The target was a DUF7768 domain-containing protein.

Target sequence: MAIVYIASPYKALAVRESQRKAWAISIATQECLKIMRECEGFTPVSPILQFSYLDEEKHREIALKMGLELLKASDYIYMSTHEDAKYSQGMQEELALAKKLGIKELTLDLPL

Starting antibody Fv, with VH and VL each numbered sequentially: VH: QVQLQESGPGLVKPSQTLSLTCSFSGFSLSMGLLAVGWIRQPSGKGLEWLAYIDYRGDTYYNPSLKSRLTISKDTSKNQVSLKITSVTAADTAVYFCARHYQLRYDYWGQGTLVTVSS VL: DIQMTQSTSSLSASVGDRVTITCRASQRIDNALAWYQQKPGKAVKLLIYYGSRERSGVPSRFSGSGSGTDYTLTISSLQQEDFATYFCQQGYDLPYTFGQGTKLEIK

Modelled complex:
């Protein structure tokens, strides 16, 4: 079983601010379920799901550190194909770091 | 490819119930995060949002018409239906169904004209 | 209800022109704003969402801008197929509401 880090959009989502966290959790959940259904031998882990108990403002620095450790412990990174992903600076930073650490990108050729 | 198509009666008499069906393909409400809704346009006028029903079965209605509207779905048939009770001439419009995602409608049907007339 | 106002109902332009269409919300809508294109007998087409984000497959000549209450759709070089009616829609609060539309006609 390989661990795949699920990068998905949060601040970049085109949603109301009051619903942003709930949407981010729902999208991350859907991405994890997609990996479970379509990819044998991979265990999806999402920093959004894992750290949903943290306050985004109060715990920003520790959340970034914890997310980095989660990425370092992963064998692959999966970049969400959600339409708002291309507006996510955080996802691009995660991808750049994964490349620096030698963590491979998992890609799926699935229709939306 | 995502497609939606409206079907309806064309002509309805005042005081009757207008029933519309949206049949769609290229997606399913079982996929999550999606909804299907209805928007209407009287001749030469603007668009009016009516209702949507989401993948969980939750329904949302325009408050100005809520007492007359019922939206329902049949996920296995990829269909969403709208009923409008006690229609008047003011309900004459082109009716569109459309796929709702994240606060907007990303795919629309061509629309079906419904005329309320004696 | 949030009222959406498109101050111009009709606009004449020539192929190649740069065209702007404006939309104003009666309150702040935090970029929950979409632009649609409507042609007679055809399905309505989403062009721009979240104020400025171009939908995949939409020509790059279409762009959206604005914030708060004031939003603009721009067509940088008008093409023959762009003559249509354009609507804005707010998604900030239910009921969703639309602008009255701006019809873009050949000059």
């Amino acid at each position: 079983m390989a661990i795949v880090y699920i990068a998905s959009p949060y601040k970049a989502l085109a949603v109301r601010e009051s619903q942003r966290k709930a949407w981010a959790i729902s999208i991350a959940t859907q991405e994890c379920l997609k990996i479970m259904r379509e990819c044998e031998g991979f265990t999806p882990v999402s920093p959004i799901l894992q750290f949903s108990y943290l306050d985004e403002e109060k715990h920003r620095e520790i959340a970034l550190k914890m997310g980095l450790e989660l990425l370092k412990a992963s064998d692959y990174i999966y970049m969400s194909t959600h339409e708002d992903a291309k507006y996510s600076q955080g996802m691009q930073e995660e991808l750049a770091l994964a490349k620096k650490l030698g963590i491979k990108e998992l890609t799926l050729d699935l229709p939306l | 490819q995502v497609q939606l198509q409206e079907s309806g009666p064309g002509l309805v008499k005042p005081s009757q119930t207008l029933s519309l069906t949206c049949s769609f393909s290229g997606f399913s409400l079982s996929m999550g995060l999606l909804a299907v809704g209805w928007i209407r346009q009287p001749s030469g006028k603007g668009l009016e949002w009516l209702a949507y029903i989401d993948y969980r079965g939750d329904t949302y209605y325009n408050p100005s018409l809520k007492s007359r509207l019922t939206i329902s779905k049949d996920t296995s048939k990829n269909q969403v239906s709208l009923k409008i009770t006690s229609v008047t001439a003011a309900d004459t419009a082109v009716y569109f169904c459309a796929r709702h995602y994240q606060l907007r409608y990303d795919y629309w049907g061509q629309g079906t004209l419904v005329t309320v007339s004696s | 209800d949030i009222q959406m106002t498109q101050s111009t109902s009709s606009l004449s332009a020539s192929v190649g022109d740069r065209v702007t269409i404006t939309c104003r919300a009666s309150q702040r809508i935090d970029n929950a704003l979409a632009w649609y294109q409507q042609k007679p007998g055809k399905a309505v087409k989403l062009l721009i969402y979240y104020g400025s984000r171009e939908r995949s497959g939409v020509p790059s000549r279409f762009s959206g801008s604005g914030s708060g209450t004031d939003y603009t759709l721009t067509i940088s070089s008008l093409q023959q197929e762009d003559f249509a009616t354009y609507f804005c829609q707010q998604g900030y609060d239910l009921p969703y509401t639309f602008g009255q539309g701006t019809k873009l006609e050949i000059k």

All structures and binding effects described here were computed, and none was measured in an experiment.

The first candidate carried VL G91Q in CDR-L3, and as a result predicted affinity increased over the starting design. Both residues hydrogen-bonded to target R16 through the backbone, so the benefit may have come from replacing a flexible glycine. Elsewhere, VH L33 reached target A22 and the VL S56 backbone bonded to target E83, while VH Q102 lost its bond to target D84. This candidate became the template, the best design so far.

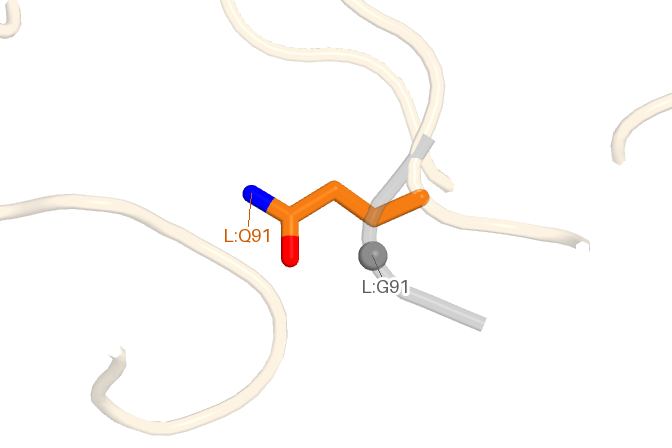
VL G91Q, with the old side chain gray and the new one orange; target residues, where drawn in close-ups, are blue. The close-ups each come from a single predicted structure, whose polar contacts are dashed; only those that persist from model to model count as bonds in the text.

For VL Y92D, next along the loop, the computed verdict was neutral. Tyrosine had made a backbone hydrogen bond to target R16, whereas aspartate only grazed it. Neither the ring nor that bond seemed essential, and the template was kept.

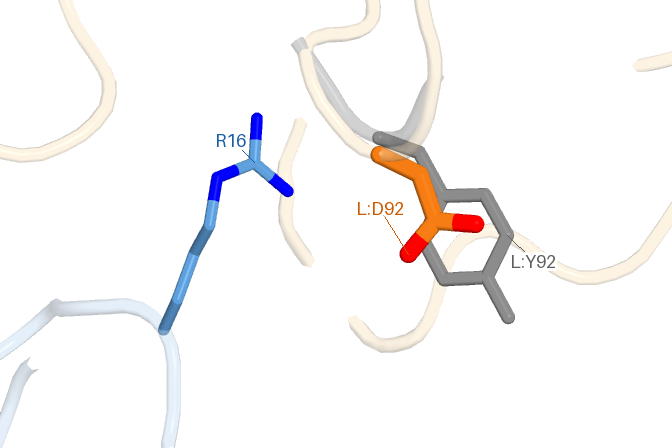
VL Y92D beside target R16.

The candidate combining VH Q102V with VL R53W and R55H showed greatly diminished predicted binding and could not be placed reliably on the target. In the template, VH Q102 had packed against target V15 and W23 and hydrogen-bonded to H82. VL R53, in CDR-L2, had bonded to the target's A12 backbone, formed a salt bridge with D84 and leaned on Y87, while VL R55 had only brushed target E83. No single substitution could be blamed.

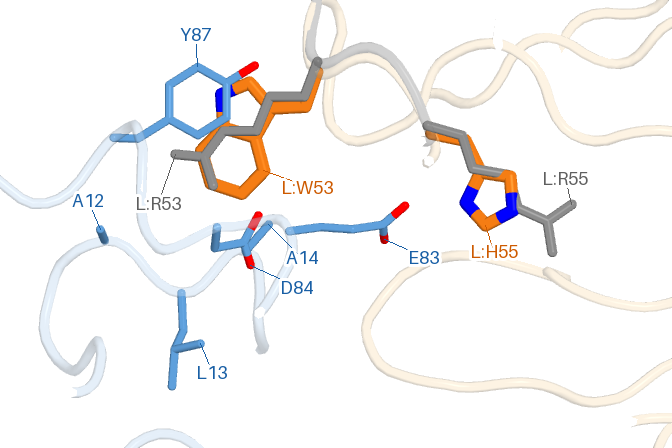
VL R53W and R55H, overlaid on the template's pose, near target A12, E83, D84 and Y87.

VL Q91A had a neutral influence on modelled binding, so glutamine stayed. Alanine lost the backbone bond to target R16, while VH Q102 regained its bond to target D84. That a methyl group served about as well suggested that restraining the backbone mattered more here than glutamine's amide.

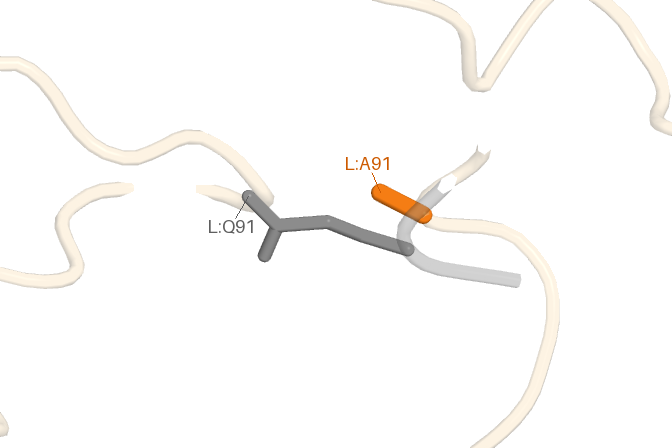
VL Q91A in close-up.

In the VH L33F candidate, the binder's predicted hold on the target was essentially unchanged. Leucine in CDR-H1 had rested against target A22 and W23; phenylalanine kept both and added S26, and VH Q102 again bonded to target D84. This helical surface apparently accepted a larger hydrophobic group without rewarding it, and leucine remained.

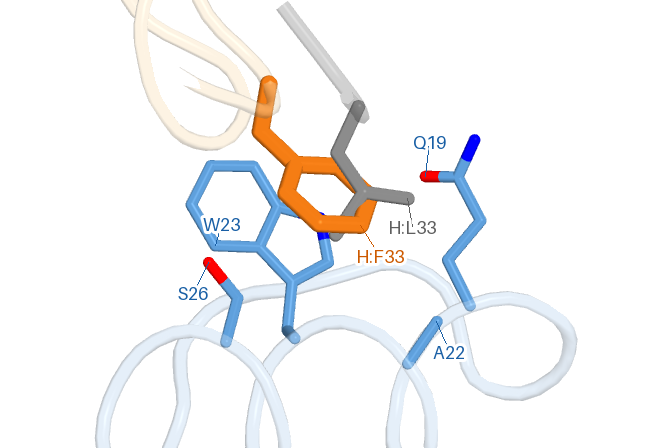
VH L33F with target Q19, A22, W23 and S26.

As a result of VL R53V, predicted affinity fell sharply, and no dependable bound arrangement emerged. Short, uncharged valine could supply neither arginine's salt bridge to target D84 nor its hydrogen bond to the A12 backbone. Because the substitution came alone, it pointed to this arginine as an anchor.

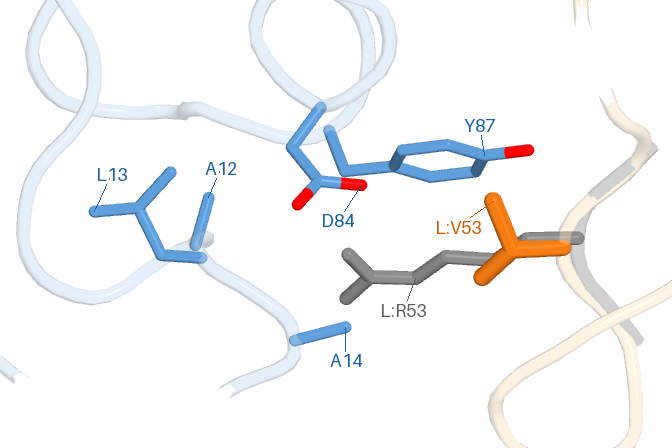
VL R53V, overlaid on the template's pose, near target A12, D84 and Y87.

For VL Y49E, R53K and S56G together, the computed verdict was strongly unfavorable, with the binder's placement uncertain. Framework residue VL Y49 had packed against target A14, E83 and D84 and hydrogen-bonded to D84, while VL S56 had bonded to target E83. Glutamate beside these acids was plausibly repelled. Lysine kept arginine's charge, but this combination could not show whether that was enough.

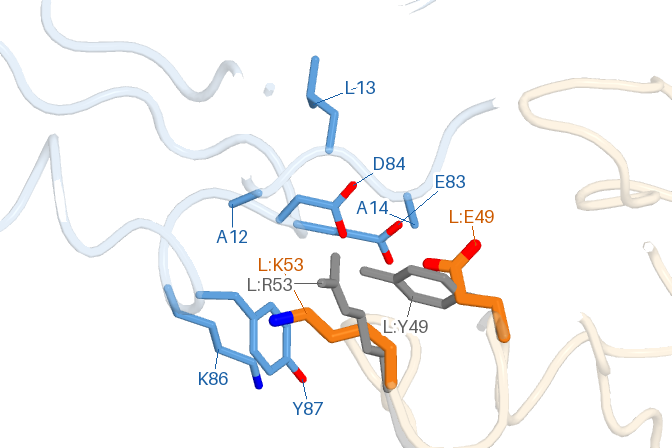
VL R53K and Y49E, overlaid on the template's pose, near target A14, E83, D84 and Y87.

The VL R53G candidate showed severely diminished binding in the prediction, with no trustworthy complex. Glycine removed the whole side chain that had linked target A12, D84 and Y87. Since it could hardly have crowded the site, the likeliest cause, as with valine, was the loss of arginine's interactions.

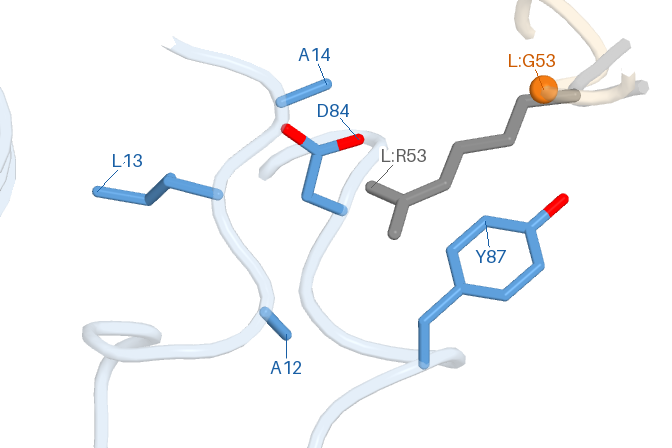
VL R53G, overlaid on the template's pose, near target A12, D84 and Y87.

VL Y49F disfavored modelled binding. The ring still lay against target A14 and E83, but without the hydroxyl it no longer engaged D84. The backbone bonds from VL S56 to target E83 and VL Y92 to target R16 also went, as did VH L33's contact with target A22, although VH Q102 bonded to target D84. The hydroxyl appeared to help seat the wider interface, and tyrosine stayed.

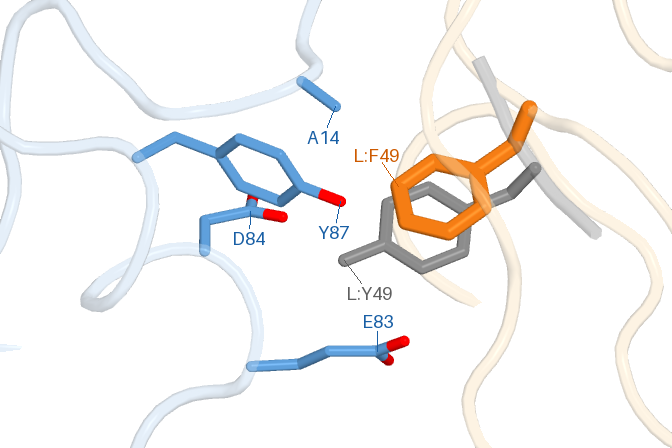
VL Y49F with target A14, E83, D84 and Y87.

In the candidate with VH L33W, VH L103F and VL Y49V, the expected hold on the target was far weaker, and no pose was convincing. The leucines had packed against target A22 and W23, and V15 and R16, respectively. Larger rings may have crowded those surfaces, while valine lacked tyrosine's ring and hydroxyl, but the effects could not be separated.

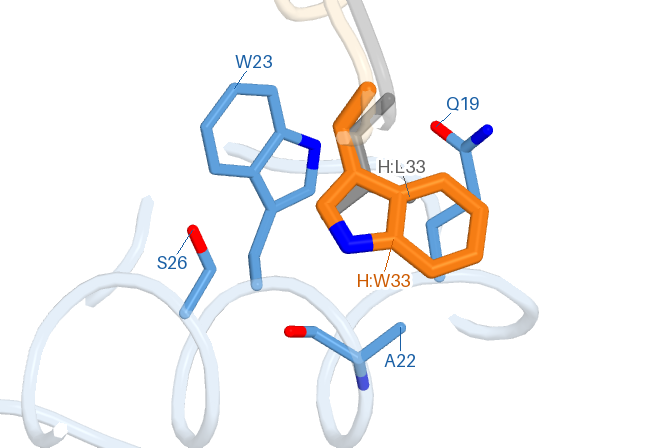
VH L33W, overlaid on the template's pose, near target A22, W23 and S26.

As a result of VH Y101H, VH L103W and VL Y50L, predicted affinity dropped steeply, leaving no reliable new contacts to inspect. VH Y101 had packed against target W23 and hydrogen-bonded to H82, while VH L103 and VL Y50 had covered the target's A14 to R16 loop. Histidine's shorter reach, tryptophan's bulk or the loss of a flat ring against target A14 could each have contributed.

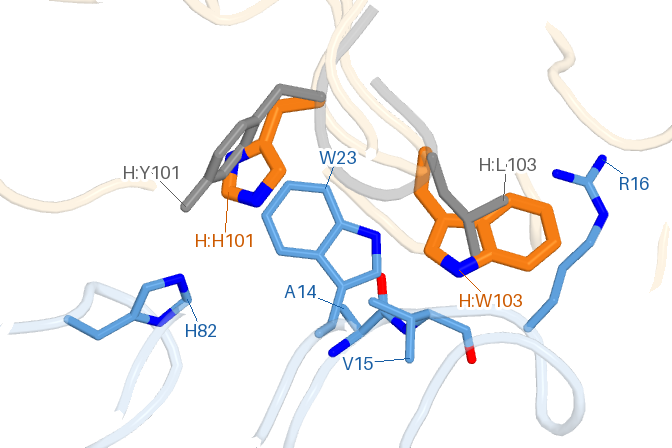
VH L103W and Y101H with target V15, R16, W23 and H82.

For VH Q102L in CDR-H3, the computed verdict was strongly unfavorable. Leucine still touched target V15 and W23 but lost the hydrogen bond to H82. Its neighbors changed too: VH Y101 left target W23, VH L103 left target R16, and VH L33 shifted from target A22 to I27 and Q30. This suggested that a branched, nonpolar side chain fitted poorly and disturbed the surrounding packing.

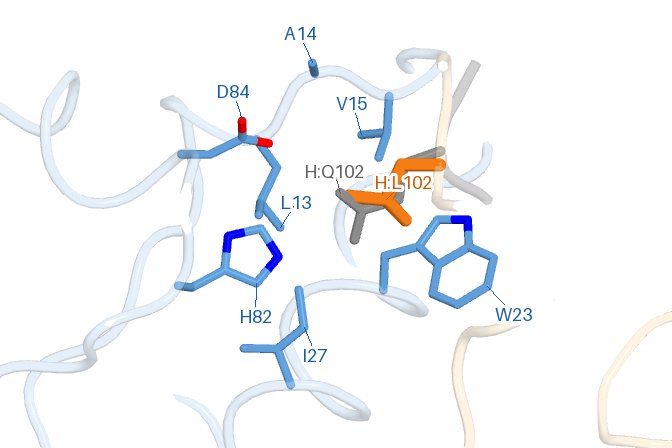
VH Q102L with target V15, W23, H82 and D84.

The candidate with VL R53F, S56R and Y96Q showed much diminished predicted binding, and its position on the target was unresolved. Phenylalanine could not reproduce arginine's polar bonds to target A12 and D84, which by analogy with valine and glycine may have been enough to explain the loss. The other two substitutions replaced a serine bonded to target E83 and a tyrosine bonded to target R16, but their own effects remained unknown.

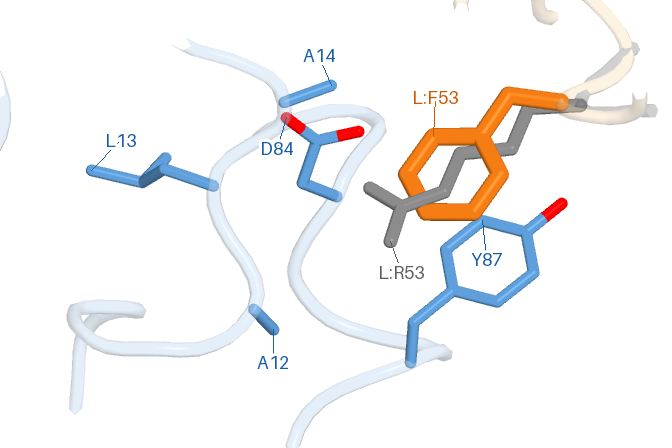
VL R53F, overlaid on the template's pose, near target A12, D84 and Y87.

VH Q102G together with VL Y92D and Y96F favored modelled binding. Glycine only skimmed target A14, V15 and W23, with no bond to H82, but VH R104 gained a hydrogen bond to the target's A14 backbone. VL D92 kept the backbone bond to target R16, VL F96 gave up tyrosine's bond to it, and VL S56 lost its backbone bond to target E83. Glycine may have let CDR-H3 settle more comfortably, though the contacts did not clearly explain the gain and no substitution could take sole credit. All three entered the template.

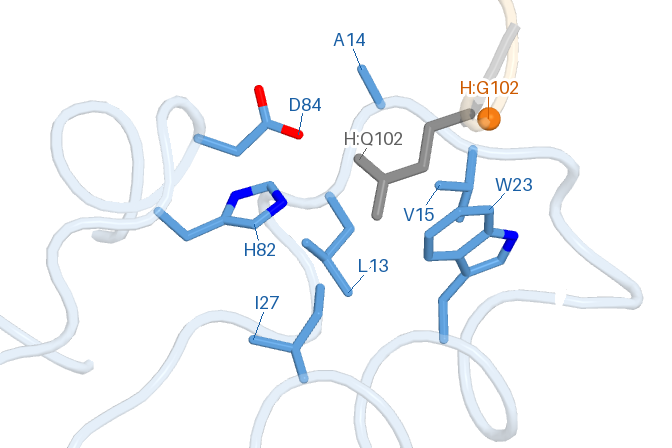
VH Q102G with target A14, V15, W23 and H82.

In the VH R104K candidate, the binder's predicted hold on the target was stronger. Arginine in CDR-H3 had formed salt bridges with target E83 and D84 and bonded to the A14 backbone, whereas lysine kept only the bridge to E83. Meanwhile, VH L33 came to rest on target I27 and VH Y101 on target E83. The slimmer cation may have allowed its neighbors to pack more closely while preserving a charge pair. This candidate became the template.

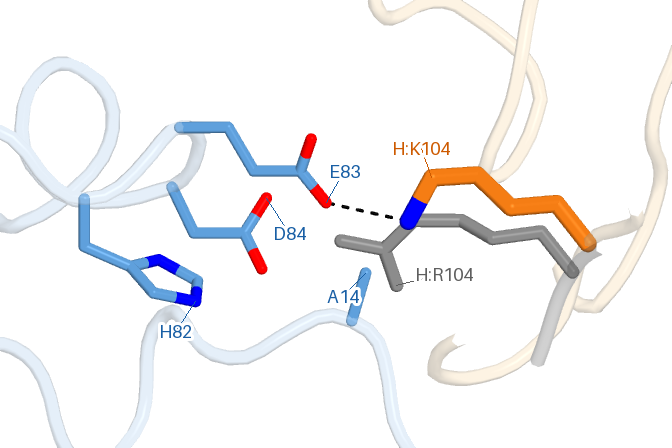
VH R104K with target A14, H82, E83 and D84.

With VL D93N, predicted affinity held. Aspartate in CDR-L3 had made no lasting contact with the target, and asparagine only brushed target R16, although the VL D92 backbone formed a bond to that residue. The charge at this peripheral position seemed to matter little, and the template was kept.

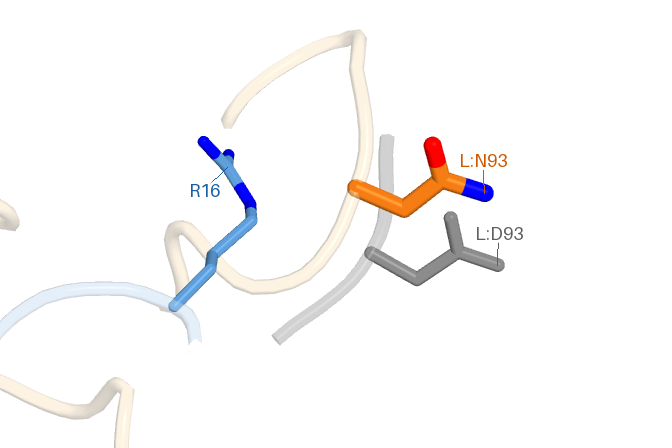
VL D93N beside target R16.

The best design overall carried VH Q102G and R104K with VL G91Q, Y92D and Y96F. It was predicted to bind far better than the starting design, with a confidently modelled interface.

Final sequence: VH: QVQLQESGPGLVKPSQTLSLTCSFSGFSLSMGLLAVGWIRQPSGKGLEWLAYIDYRGDTYYNPSLKSRLTISKDTSKNQVSLKITSVTAADTAVYFCARHYGLKYDYWGQGTLVTVSS VL: DIQMTQSTSSLSASVGDRVTITCRASQRIDNALAWYQQKPGKAVKLLIYYGSRERSGVPSRFSGSGSGTDYTLTISSLQQEDFATYFCQQQDDLPFTFGQGTKLEIK

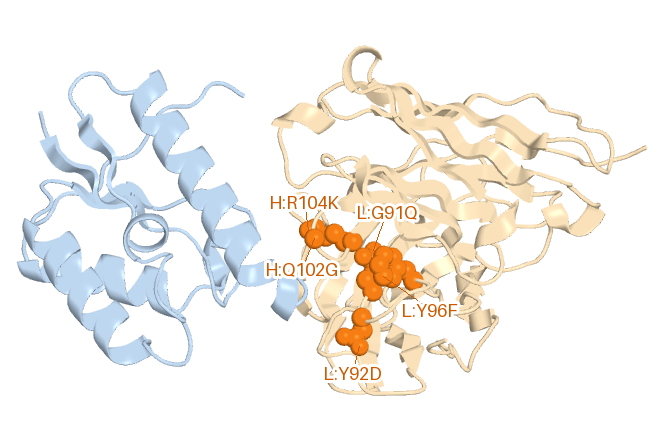
The whole final complex, with the target pale blue, the binder pale orange and the side chains that differ from the start as orange spheres.

Taken together, the predictions favored a binder that met the target's acidic E83 and D84 with positive charges and hydrogen-bond donors. The clearest requirement was arginine at VL 53, spanning target A12, D84 and Y87; every candidate that replaced it fared far worse. Tyrosine was preferred at VL 49, where its hydroxyl reached target D84, and lysine outdid arginine at VH 104, opposite target E83.

Around these polar contacts, the favored designs covered target W23 with leucine at VH 33, where phenylalanine also served, and tyrosine at VH 101, which also bonded to target H82. VH L103 and VL Y50 lay over the target's A14 to R16 loop, though these two and VH Y101 were never varied alone. Glycine at VH 102 was part of the best combination, glutamine or alanine was preferable to glycine at VL 91, and VL 92 and 93 tolerated the changes tried. The predictions argued against losing the VL 53 arginine or the VL 49 hydroxyl, against a branched hydrophobic side chain at VH 102 and, less certainly, against large aromatic rings at VH 103.